# Nanobody variants against ribosomal RNA small subunit methyltransferase G

The target is ribosomal RNA small subunit methyltransferase G from Hyphomicrobiales.

Target sequence: MLVSRETEKRLELFEQLFKSWNARINLAAPSTLEDFRRRHIDDSLQVLDLGDLGAEWVDLGSGGGLPGLPIGICLANEDGHIHLVESNRKKTSFLLNCVTQCRAAATVHPVRIEDASERIERADFVTARALAPLDLLIAMAEPWMSRGAIGLFHKGRRYEEEIASARTRFEFDLTVHQSVIDAESVILRIQNPVRL

Starting nanobody, numbered sequentially along the chain: QLQLVESGGGLVQAGGSLRLSCTASGRTHAMGWFRQGPGKEREFVASIRWTGINTNYADSVKGRFTISRDNAKNTLYLQMNSLKSEDTAVYYCAAALRYKGGYYTGEDLFDYWGKGTRVTVSS

Modelled complex:
């Protein structure tokens, strides 16, 4: 058991809700549903080991709640909280249902990312998975990262190219963490971006 | 000041199993097991981070030992199977309260240590 028994049950409920809703609103590729725990839950949860539990988190473009909802479920008995930013109404309805049913320490913000900083003044960590190229992610996260937030971004096997491209527009501190889920994937831990 | 209390050590025959526990007085980011055999330096055995997903094992114990944690109880476990005489050691629980980087395989990444529990594997 990787987490408490109650947290594990809530993660299992999230999986059930995800699969149920995915049939109607296309939250993830069907091929990944067979190995959902590893491909989505554990992939999301590994991000927590790069941050602090008693912290304020923001998940940009939350979509089907990955990584944001597994994180928020784990924060429920901690002094932490996660903000889920998603503008699609069907996806925000799914996210709201999951927050209630799974008792996640999360708040859903049904807004575009560029409008989210008006609602979410402060964060310690900013997450994103499958949202945008790295340079755009840094730009989207700038309202929080310019104030000290740490970016934790999932990237695939072309992450070195994305880092090089982002470095043409920004200077930043970087640590690359190999994914424990997929040997070709990483999580980029980025601090102190400065636009060039 | 974080406190760590190990338990579960004892005498076991080769090929047998034993489960070690370590209860922490508070929440931890990372926890680990180290061991010191007779006449040897203390060595890394296994480590685990808060989520339980990030684990590391010494090559000598891979496939035989399993590290786990119960965050509701602030407790770390080490399930030791297929025990060998070479596993005879004092086993130490270690913890770090916050993220420190790295893979948590070096002693320098852990700030808090237990007093240890003895495991003796007889042939």
């Amino acid at each position: 058991m990787l987490v408490s028994r109650e947290t594990e049950k809530r993660l299992e409920l999230f999986e059930q809700l995800f699969k149920s809703w995915n049939a109607r609103i296309n939250l993830a590729a069907p091929s990944t549903l067979e190995d959902f725990r590893r491909r989505h839950i554990d992939d999301s949860l590994q991000v927590l080991d790069l941050g602090d539990l008693g912290a304020e988190w923001v998940d940009l473009g939350s979509g089907g709640g990955l990584p944001g909802l597994p994180i928020g479920i784990c924060l429920a008995n901690e002094d932490g909280h996660i903000h889920l930013v998603e503008s699609n109404r069907k996806k925000t309805s799914f996210l709201l249902n999951c927050v209630t049913q799974c008792r996640a320490a999360a708040t859903v913000h049904p807004v575009r990312i560029e409008d989210a900083s008006e609602r979410i003044e402060r964060a310690d960590f900013v997450t994103a998975r499958a949202l945008a190229p790295l340079d755009l992610l840094i730009a989207m996260a700038e309202p929080w990262m310019s104030r000290g937030a740490i970016g934790l971004f999932h990237k695939g096997r072309r992450y070195e190219e994305e880092i090089a491209s982002a470095r043409t527009r920004f200077e930043f501190d970087l640590t690359v963490h190999q994914s424990v889920i997929d040997a070709e994937s990483v999580i980029l831990r980025i601090q102190n971006p400065v636009r060039l | 000041q974080l406190q760590l209390v190990e338990s579960g050590g004892g005498l076991v025959q080769a090929g047998g199993s034993l489960r070690l526990s370590c209860t922490a007085s508070g929440r931890t980011h990372a926890m680990g097991w180290f061991r010191q055999g007779p006449g040897k330096e203390r060595e890394f055995v296994a480590s685990i981070r808060w989520t339980g997903i990030n684990t590391n094992y010494a090559d000598s114990v891979k496939g035989r030992f399993t590290i786990s944690r119960d965050n509701a109880k602030n407790t770390l476990y080490l399930q030791m199977n297929s025990l060998k005489s070479e596993d005879t050691a004092v086993y130490y629980c270690a913890a770090a309260l916050r993220y420190k980087g790295g893979y948590y395989t070096g002693e320098d990444l852990f700030d808090y240590w237990g007093k240890g529990t003895r495991v003796t594997v007889s042939s």

Every structure and binding effect here is computed rather than measured, and reflects how a predictive model judges the interface.

## R49G

The binder's Arg49 rests against the target's Asp49. True or false: R49G changes predicted binding very little.

False; predicted binding improves, and this mutant becomes the incumbent, the design that edits build on. Gly49 only grazes Asp49, and the binder's His29 loses its hydrogen bond to the Asp49 backbone. Lost contacts don't explain a gain, though the long arginine may have been crowding its neighbours.

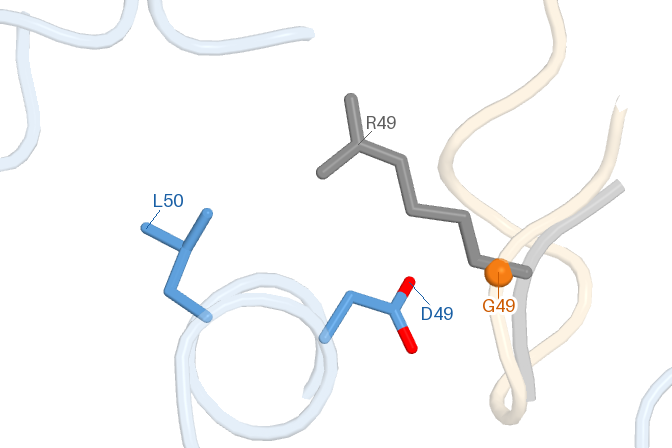
R49G beside target Asp49 and Leu50, with the old side chain in gray, the new residue in orange and the target's residues in blue. Each close-up shows one of several predicted models, with close polar atoms joined by dashes; the text follows the consensus of the predictions, so the two can differ.

## T51N

The binder's Thr51 touches target Leu45, Leu48 and Asp49, and hydrogen-bonds to Asp49 through both backbone and side chain. Could you say whether T51N is a favourable change?

No, it is predicted to be strongly unfavourable, and the binder has no reliable placement. Asparagine can form hydrogen bonds too, but it probably cannot match threonine's short reach and methyl group beside the leucines.

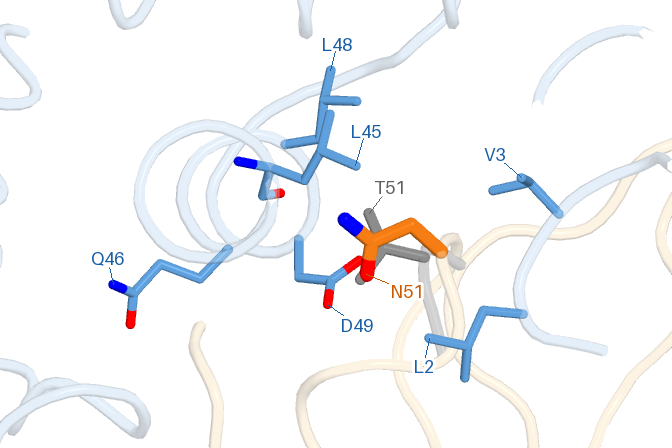
T51N laid onto the incumbent's pose, near target Leu45, Leu48 and Asp49.

## W50E/Y99L

The binder's Trp50 lies against target Val3, Leu48, Leu53 and Cys74, while its Tyr99 meets target Asp49, Leu50 and Arg189. Consider W50E/Y99L. Does it raise, lower or preserve binding?

It lowers predicted binding sharply, leaving no trustworthy model of the complex. Two aromatic rings disappear and a negative charge arrives near the acidic Asp49, so either edit could be responsible.

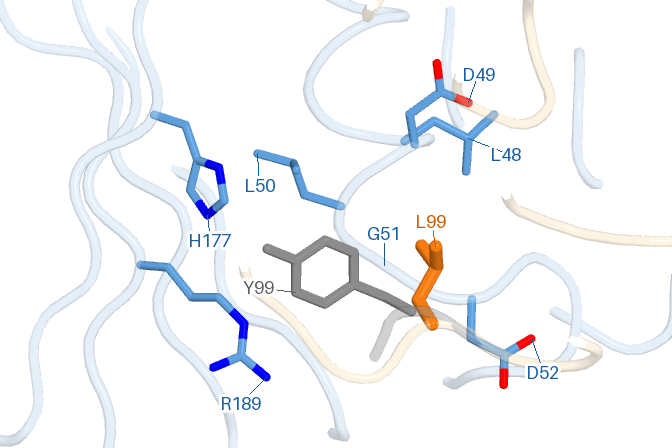
Y99L near target Leu50, His177 and Arg189.

## I53L

The binder's Ile53 contacts target Asp42, Leu45 and Val180. What happens to binding in the I53L mutant?

It is predicted to go up, and I53L joins R49G in the incumbent. The new leucine keeps Asp42 and Leu45 and trades Val180 for target Gln46. Moving the side chain's branch one carbon outward may fit it better along this target helix.

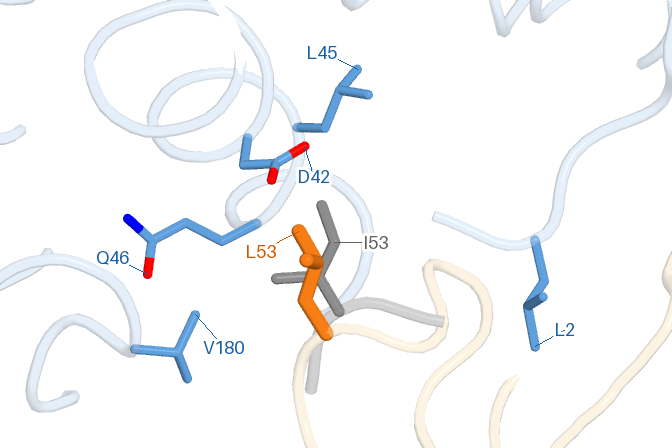
I53L among target Asp42, Leu45, Gln46 and Val180.

## L53I/Y99K

The binder's Leu53 now lies along that helix, and its Tyr99 touches target Leu50, His177 and Arg189, with a hydrogen bond to His177. True or false: L53I/Y99K makes little difference to binding.

False; predicted binding deteriorates badly, and the binder's position becomes uncertain. Isoleucine merely restores the previous incumbent's residue, which points to Y99K as the main cause. Lysine lacks the flat ring and may be repelled by Arg189.

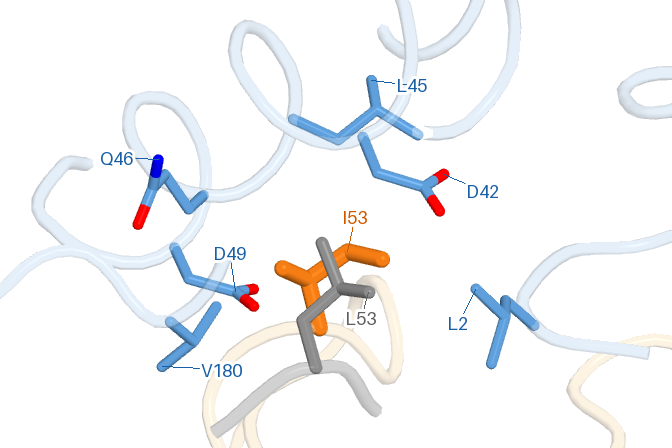
L53I near target Asp42, Leu45 and Gln46.

## T51V/Y99L

In the incumbent, Thr51 touches target Met1 and Leu48 and bonds to Asp49, while Tyr99 sits against target Leu50, His177 and Arg189. Would you call T51V/Y99L favourable?

No, the prediction is very unfavourable. Val51 keeps the backbone hydrogen bond to Asp49 but has no hydroxyl for the side-chain bond. Leu99 gives up the tyrosine's partners and reaches only target Gly51. Both losses plausibly matter, despite new contacts elsewhere.

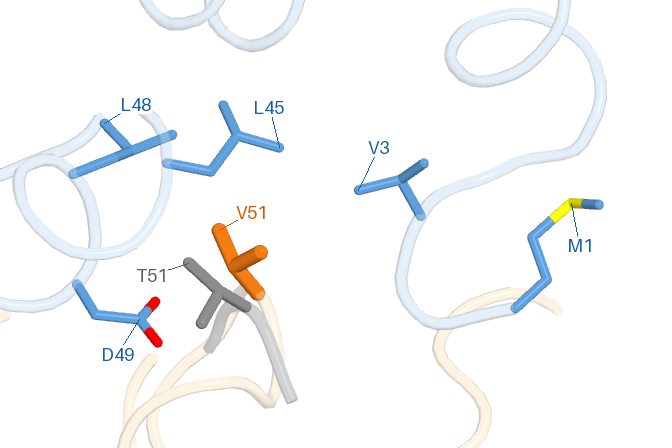
T51V beside target Leu45, Leu48 and Asp49.

## R27I

The binder's Arg27 forms salt bridges with target Glu78 and Asp79 and a hydrogen bond to the Glu78 backbone. Consider R27I. Does it raise, lower or preserve binding?

It lowers computed binding, so the incumbent stays. Ile27 only brushes Glu78. The likely cost is giving up polar contacts with an acidic loop and getting little in return.

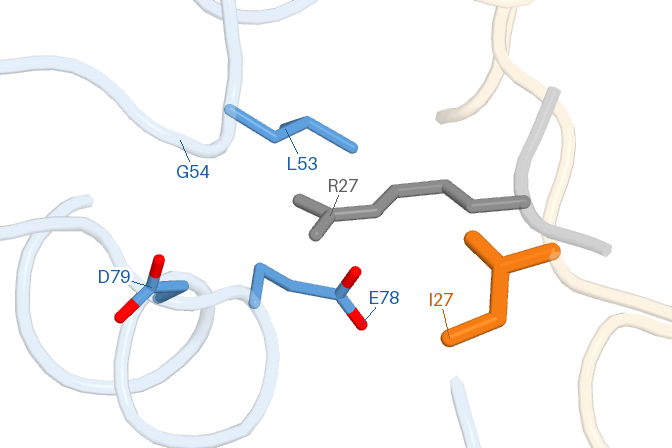
R27I near target Glu78 and Asp79.

## R27Y/W50K

The binder's Arg27 holds that acidic loop, and its Trp50 covers target Val3, Leu48, Leu53, Cys74 and Glu78. What happens to binding with R27Y/W50K?

It is expected to go up, and both edits enter the incumbent. Tyr27 makes only glancing contact with target Leu53 and Glu78. Lys50 leans on that same leucine and retains the tryptophan's backbone hydrogen bond to target Asp49.

Elsewhere, the binder's Asn54 gains a backbone bond to Asp49, and its Tyr103 now touches target Thr175 and bonds to the Val176 backbone. The benefit may come from the rest of the interface settling more closely, but neither edit can be credited alone.

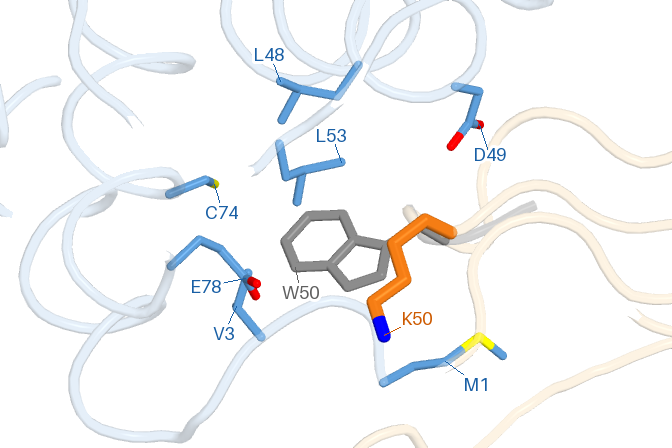
W50K near target Leu48, Asp49, Leu53 and Cys74.

## G102D/Y104F

The binder's Gly102 skims target His177, and its Tyr104 hydrogen-bonds to the backbone of target Asp49. True or false: G102D/Y104F leaves binding nearly unchanged.

False; modelled binding deteriorates greatly. Neither new residue keeps a consistent hold on the target, and the binder's Tyr103 lets go of target Thr175 and Val176. Phenylalanine lacks the bonding hydroxyl and aspartate may reshape the loop, but their effects can't be separated.

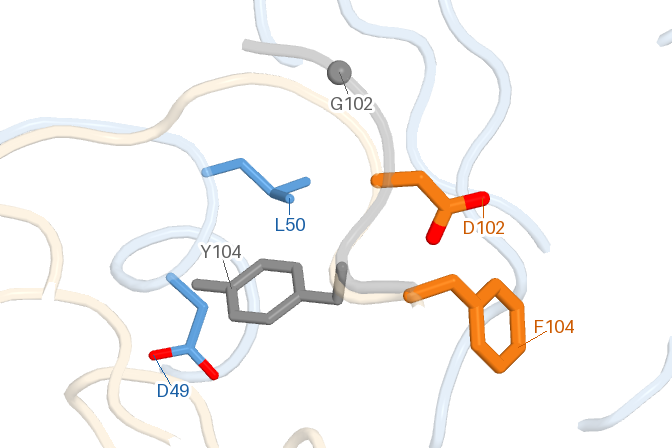
G102D/Y104F with target Asp49 and Leu50.

## N54Y/K100E

The binder's Asn54 rests on target Asp49 and bonds to it through the backbone, while its Lys100 scarcely reaches target Arg189. Could you say whether N54Y/K100E helps?

No, it is predicted to do severe harm, and no dependable bound arrangement emerges. Tyrosine could be too bulky here, or the charge reversal could disturb the loop carrying the binder's Tyr99.

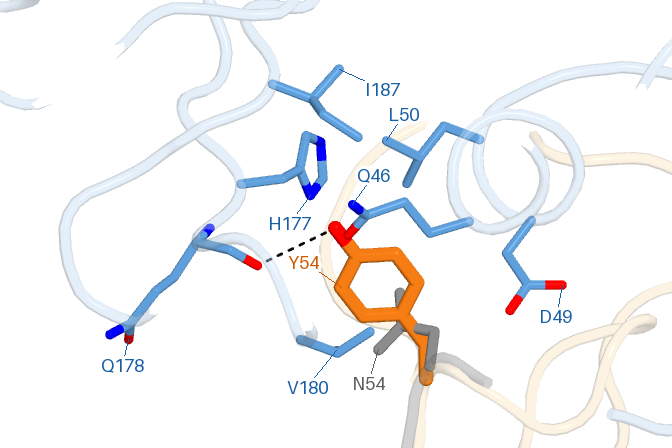
N54Y near target Gln46, Asp49 and Leu50.

## N54I/Y103K

The binder's Asn54 sits on target Asp49, and its Tyr103 engages the target strand from Thr175 to His177. Consider N54I/Y103K. Does it raise, lower or preserve binding?

It roughly preserves predicted binding, and the incumbent is retained. Ile54 keeps the backbone bond to Asp49 and adds contact with target Leu50, while Lys103 finds no lasting partner. A hydrophobic gain may offset the lost strand contacts, or both edits may matter little.

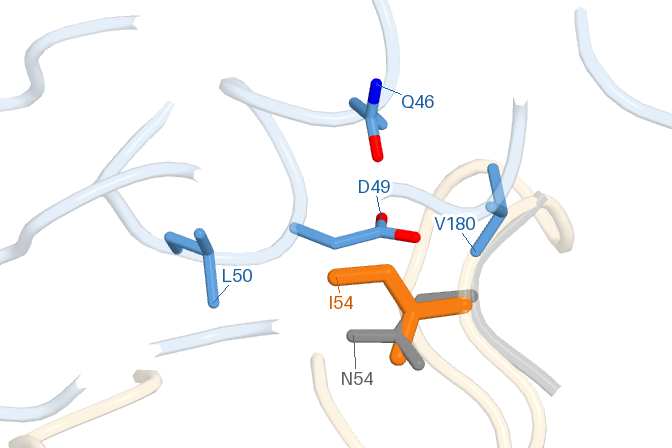
N54I beside target Asp49 and Leu50.

## G101Y

The binder's Gly101 makes only faint contact with target Arg189. What happens to binding in the G101Y mutant?

It is predicted to fall steeply, and the binder cannot be placed with confidence. The loop may need glycine's small size or its freedom to adopt unusual backbone angles.

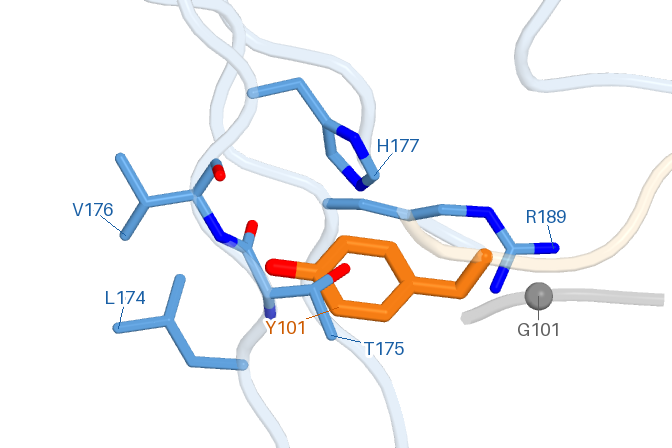
G101Y laid onto the incumbent's pose, near target Thr175, His177 and Arg189.

## N54R

The binder's Asn54 is a compact neighbour of target Asp49. True or false: compared with the incumbent, N54R changes binding very little.

False; computed binding is far weaker, with no convincing docked structure. A positive charge near aspartate sounds attractive, but size may matter more. That would fit both the tolerated isoleucine mutant and the poor tyrosine one.

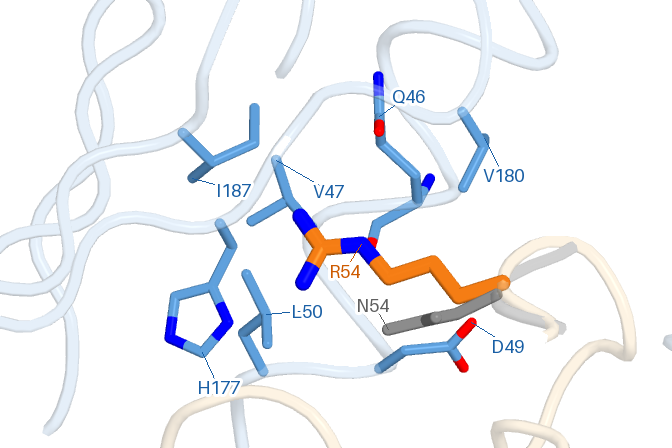
N54R laid onto the incumbent's pose, near target Gln46, Asp49 and Leu50.

## G101Q

The binder's Gly101, at the fringe of target Arg189, now gets a flexible polar side chain. Is G101Q a favourable change?

No, it is modelled as highly unfavourable. Gln101 gains a hydrogen bond to target Thr175, but the binder's Tyr103 loses its contact there. The binder's His29 and Asn54 also lose bonds to target Leu48 and Asp49, respectively. As with tyrosine, adding a side chain here seems to upset the wider fit.

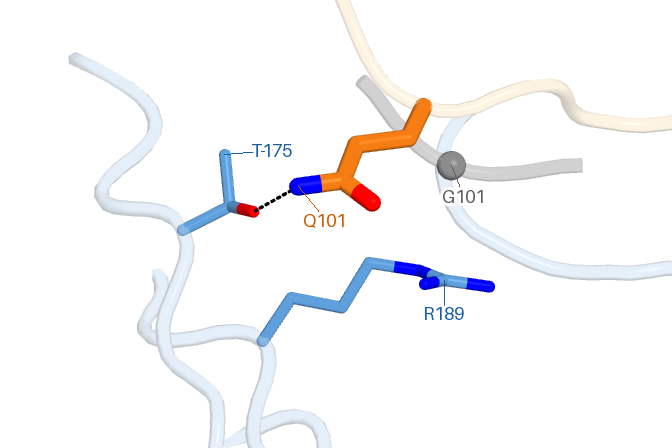
G101Q with target Thr175 and Arg189.

## Y99F

The binder's Tyr99 presses against target Leu50 and Arg189. Consider Y99F, which removes only the hydroxyl. Does it raise, lower or preserve binding?

It lowers predicted binding by a wide margin. Phe99 keeps both partners and adds a backbone bond to target Asp52, so the local contacts don't explain the drop. The effect may be indirect, since the binder's Tyr103 loses target Thr175 and its Tyr104 loses the bond to target Asp49.

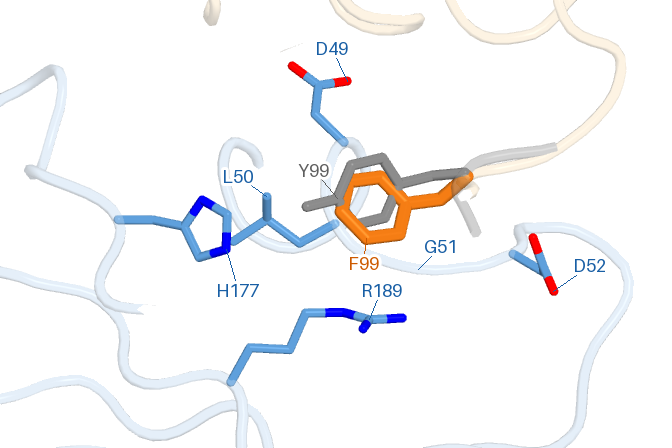
Y99F near target Leu50, Asp52 and Arg189.

## G52M

The binder's Gly52 lies just within reach of target Asp49. What happens to binding in the G52M mutant?

It is expected to drop a long way. Met52 makes a backbone bond to Asp49, but the binder shifts, picking up target Leu2, Val3 and Gln46 while its His29 loses target Leu48, Asp49 and Gly51. The original arrangement probably has no room for methionine.

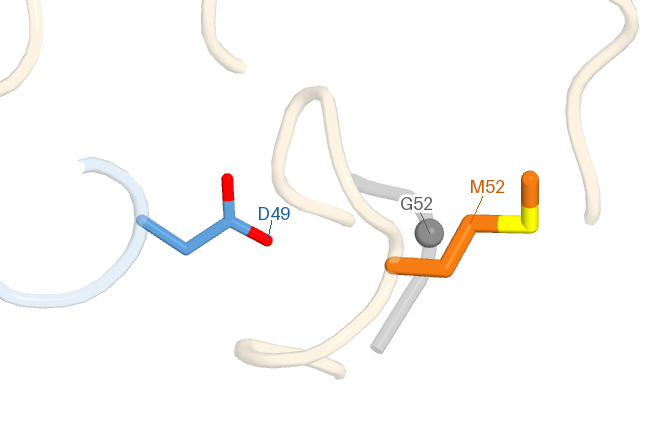
G52M beside target Asp49, with the old binder laid onto the new pose.

## Y99R

The ring of the binder's Tyr99 lies against target Leu50 and Arg189. True or false: Y99R hardly changes binding.

False; predicted binding deteriorates severely, and the model settles on no reliable complex. Like lysine, arginine removes the aromatic ring and brings a positive charge toward Arg189, probably a poor match on both counts.

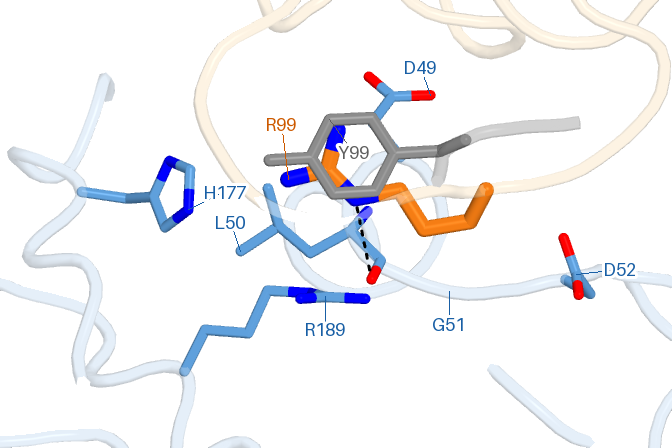
Y99R near target Leu50, His177 and Arg189.

## What this target wants from a binder

The best design overall is R27Y/R49G/W50K/I53L. Its predicted binding is far better than the starting nanobody's, and its interface is modelled with confidence.

Final sequence: QLQLVESGGGLVQAGGSLRLSCTASGYTHAMGWFRQGPGKEREFVASIGKTGLNTNYADSVKGRFTISRDNAKNTLYLQMNSLKSEDTAVYYCAAALRYKGGYYTGEDLFDYWGKGTRVTVSS

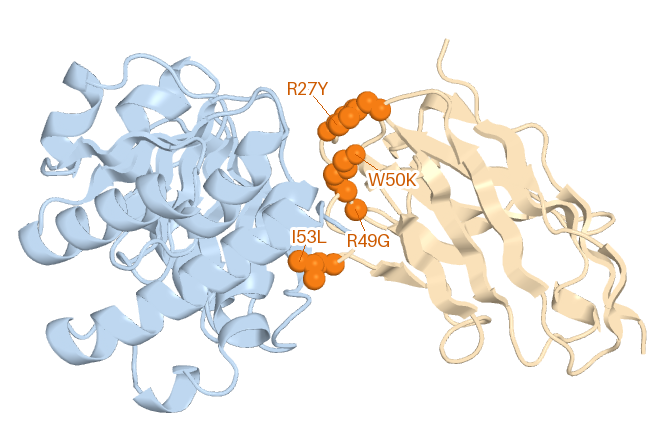
The final complex, with the target in pale blue, the binder in pale orange and side chains that differ from the start as orange spheres.

The predictions favour a binder that surrounds the target's Asp49 with hydrogen bonds. These come from the backbones of binder Lys50, Thr51 and Asn54 and the side chains of Thr51 and Tyr104. Nearby, the binder's His29 bonds to the backbone of target Leu48 and Gly51, and its Asn71 to that of target Leu2.

Around this centre, the favoured binder residues are glycine at 49, threonine at 51, leucine at 53 against the target helix, and tyrosine at 99 against target Leu50 and Arg189. Tyr27 and Lys50 are favoured as a pair. Position 54 appears to suit a medium-sized side chain, and Tyr103 can give way to lysine, at least alongside Ile54.

The predictions argue against adding side chains at binder Gly52 or Gly101, placing a large residue at 54, or replacing Thr51 or Tyr99, even with a close relative. Gly102 and Tyr104 are also best kept, though they are only tested together. A new hydrogen bond is a poor trade when it unsettles the network around the target's Asp49.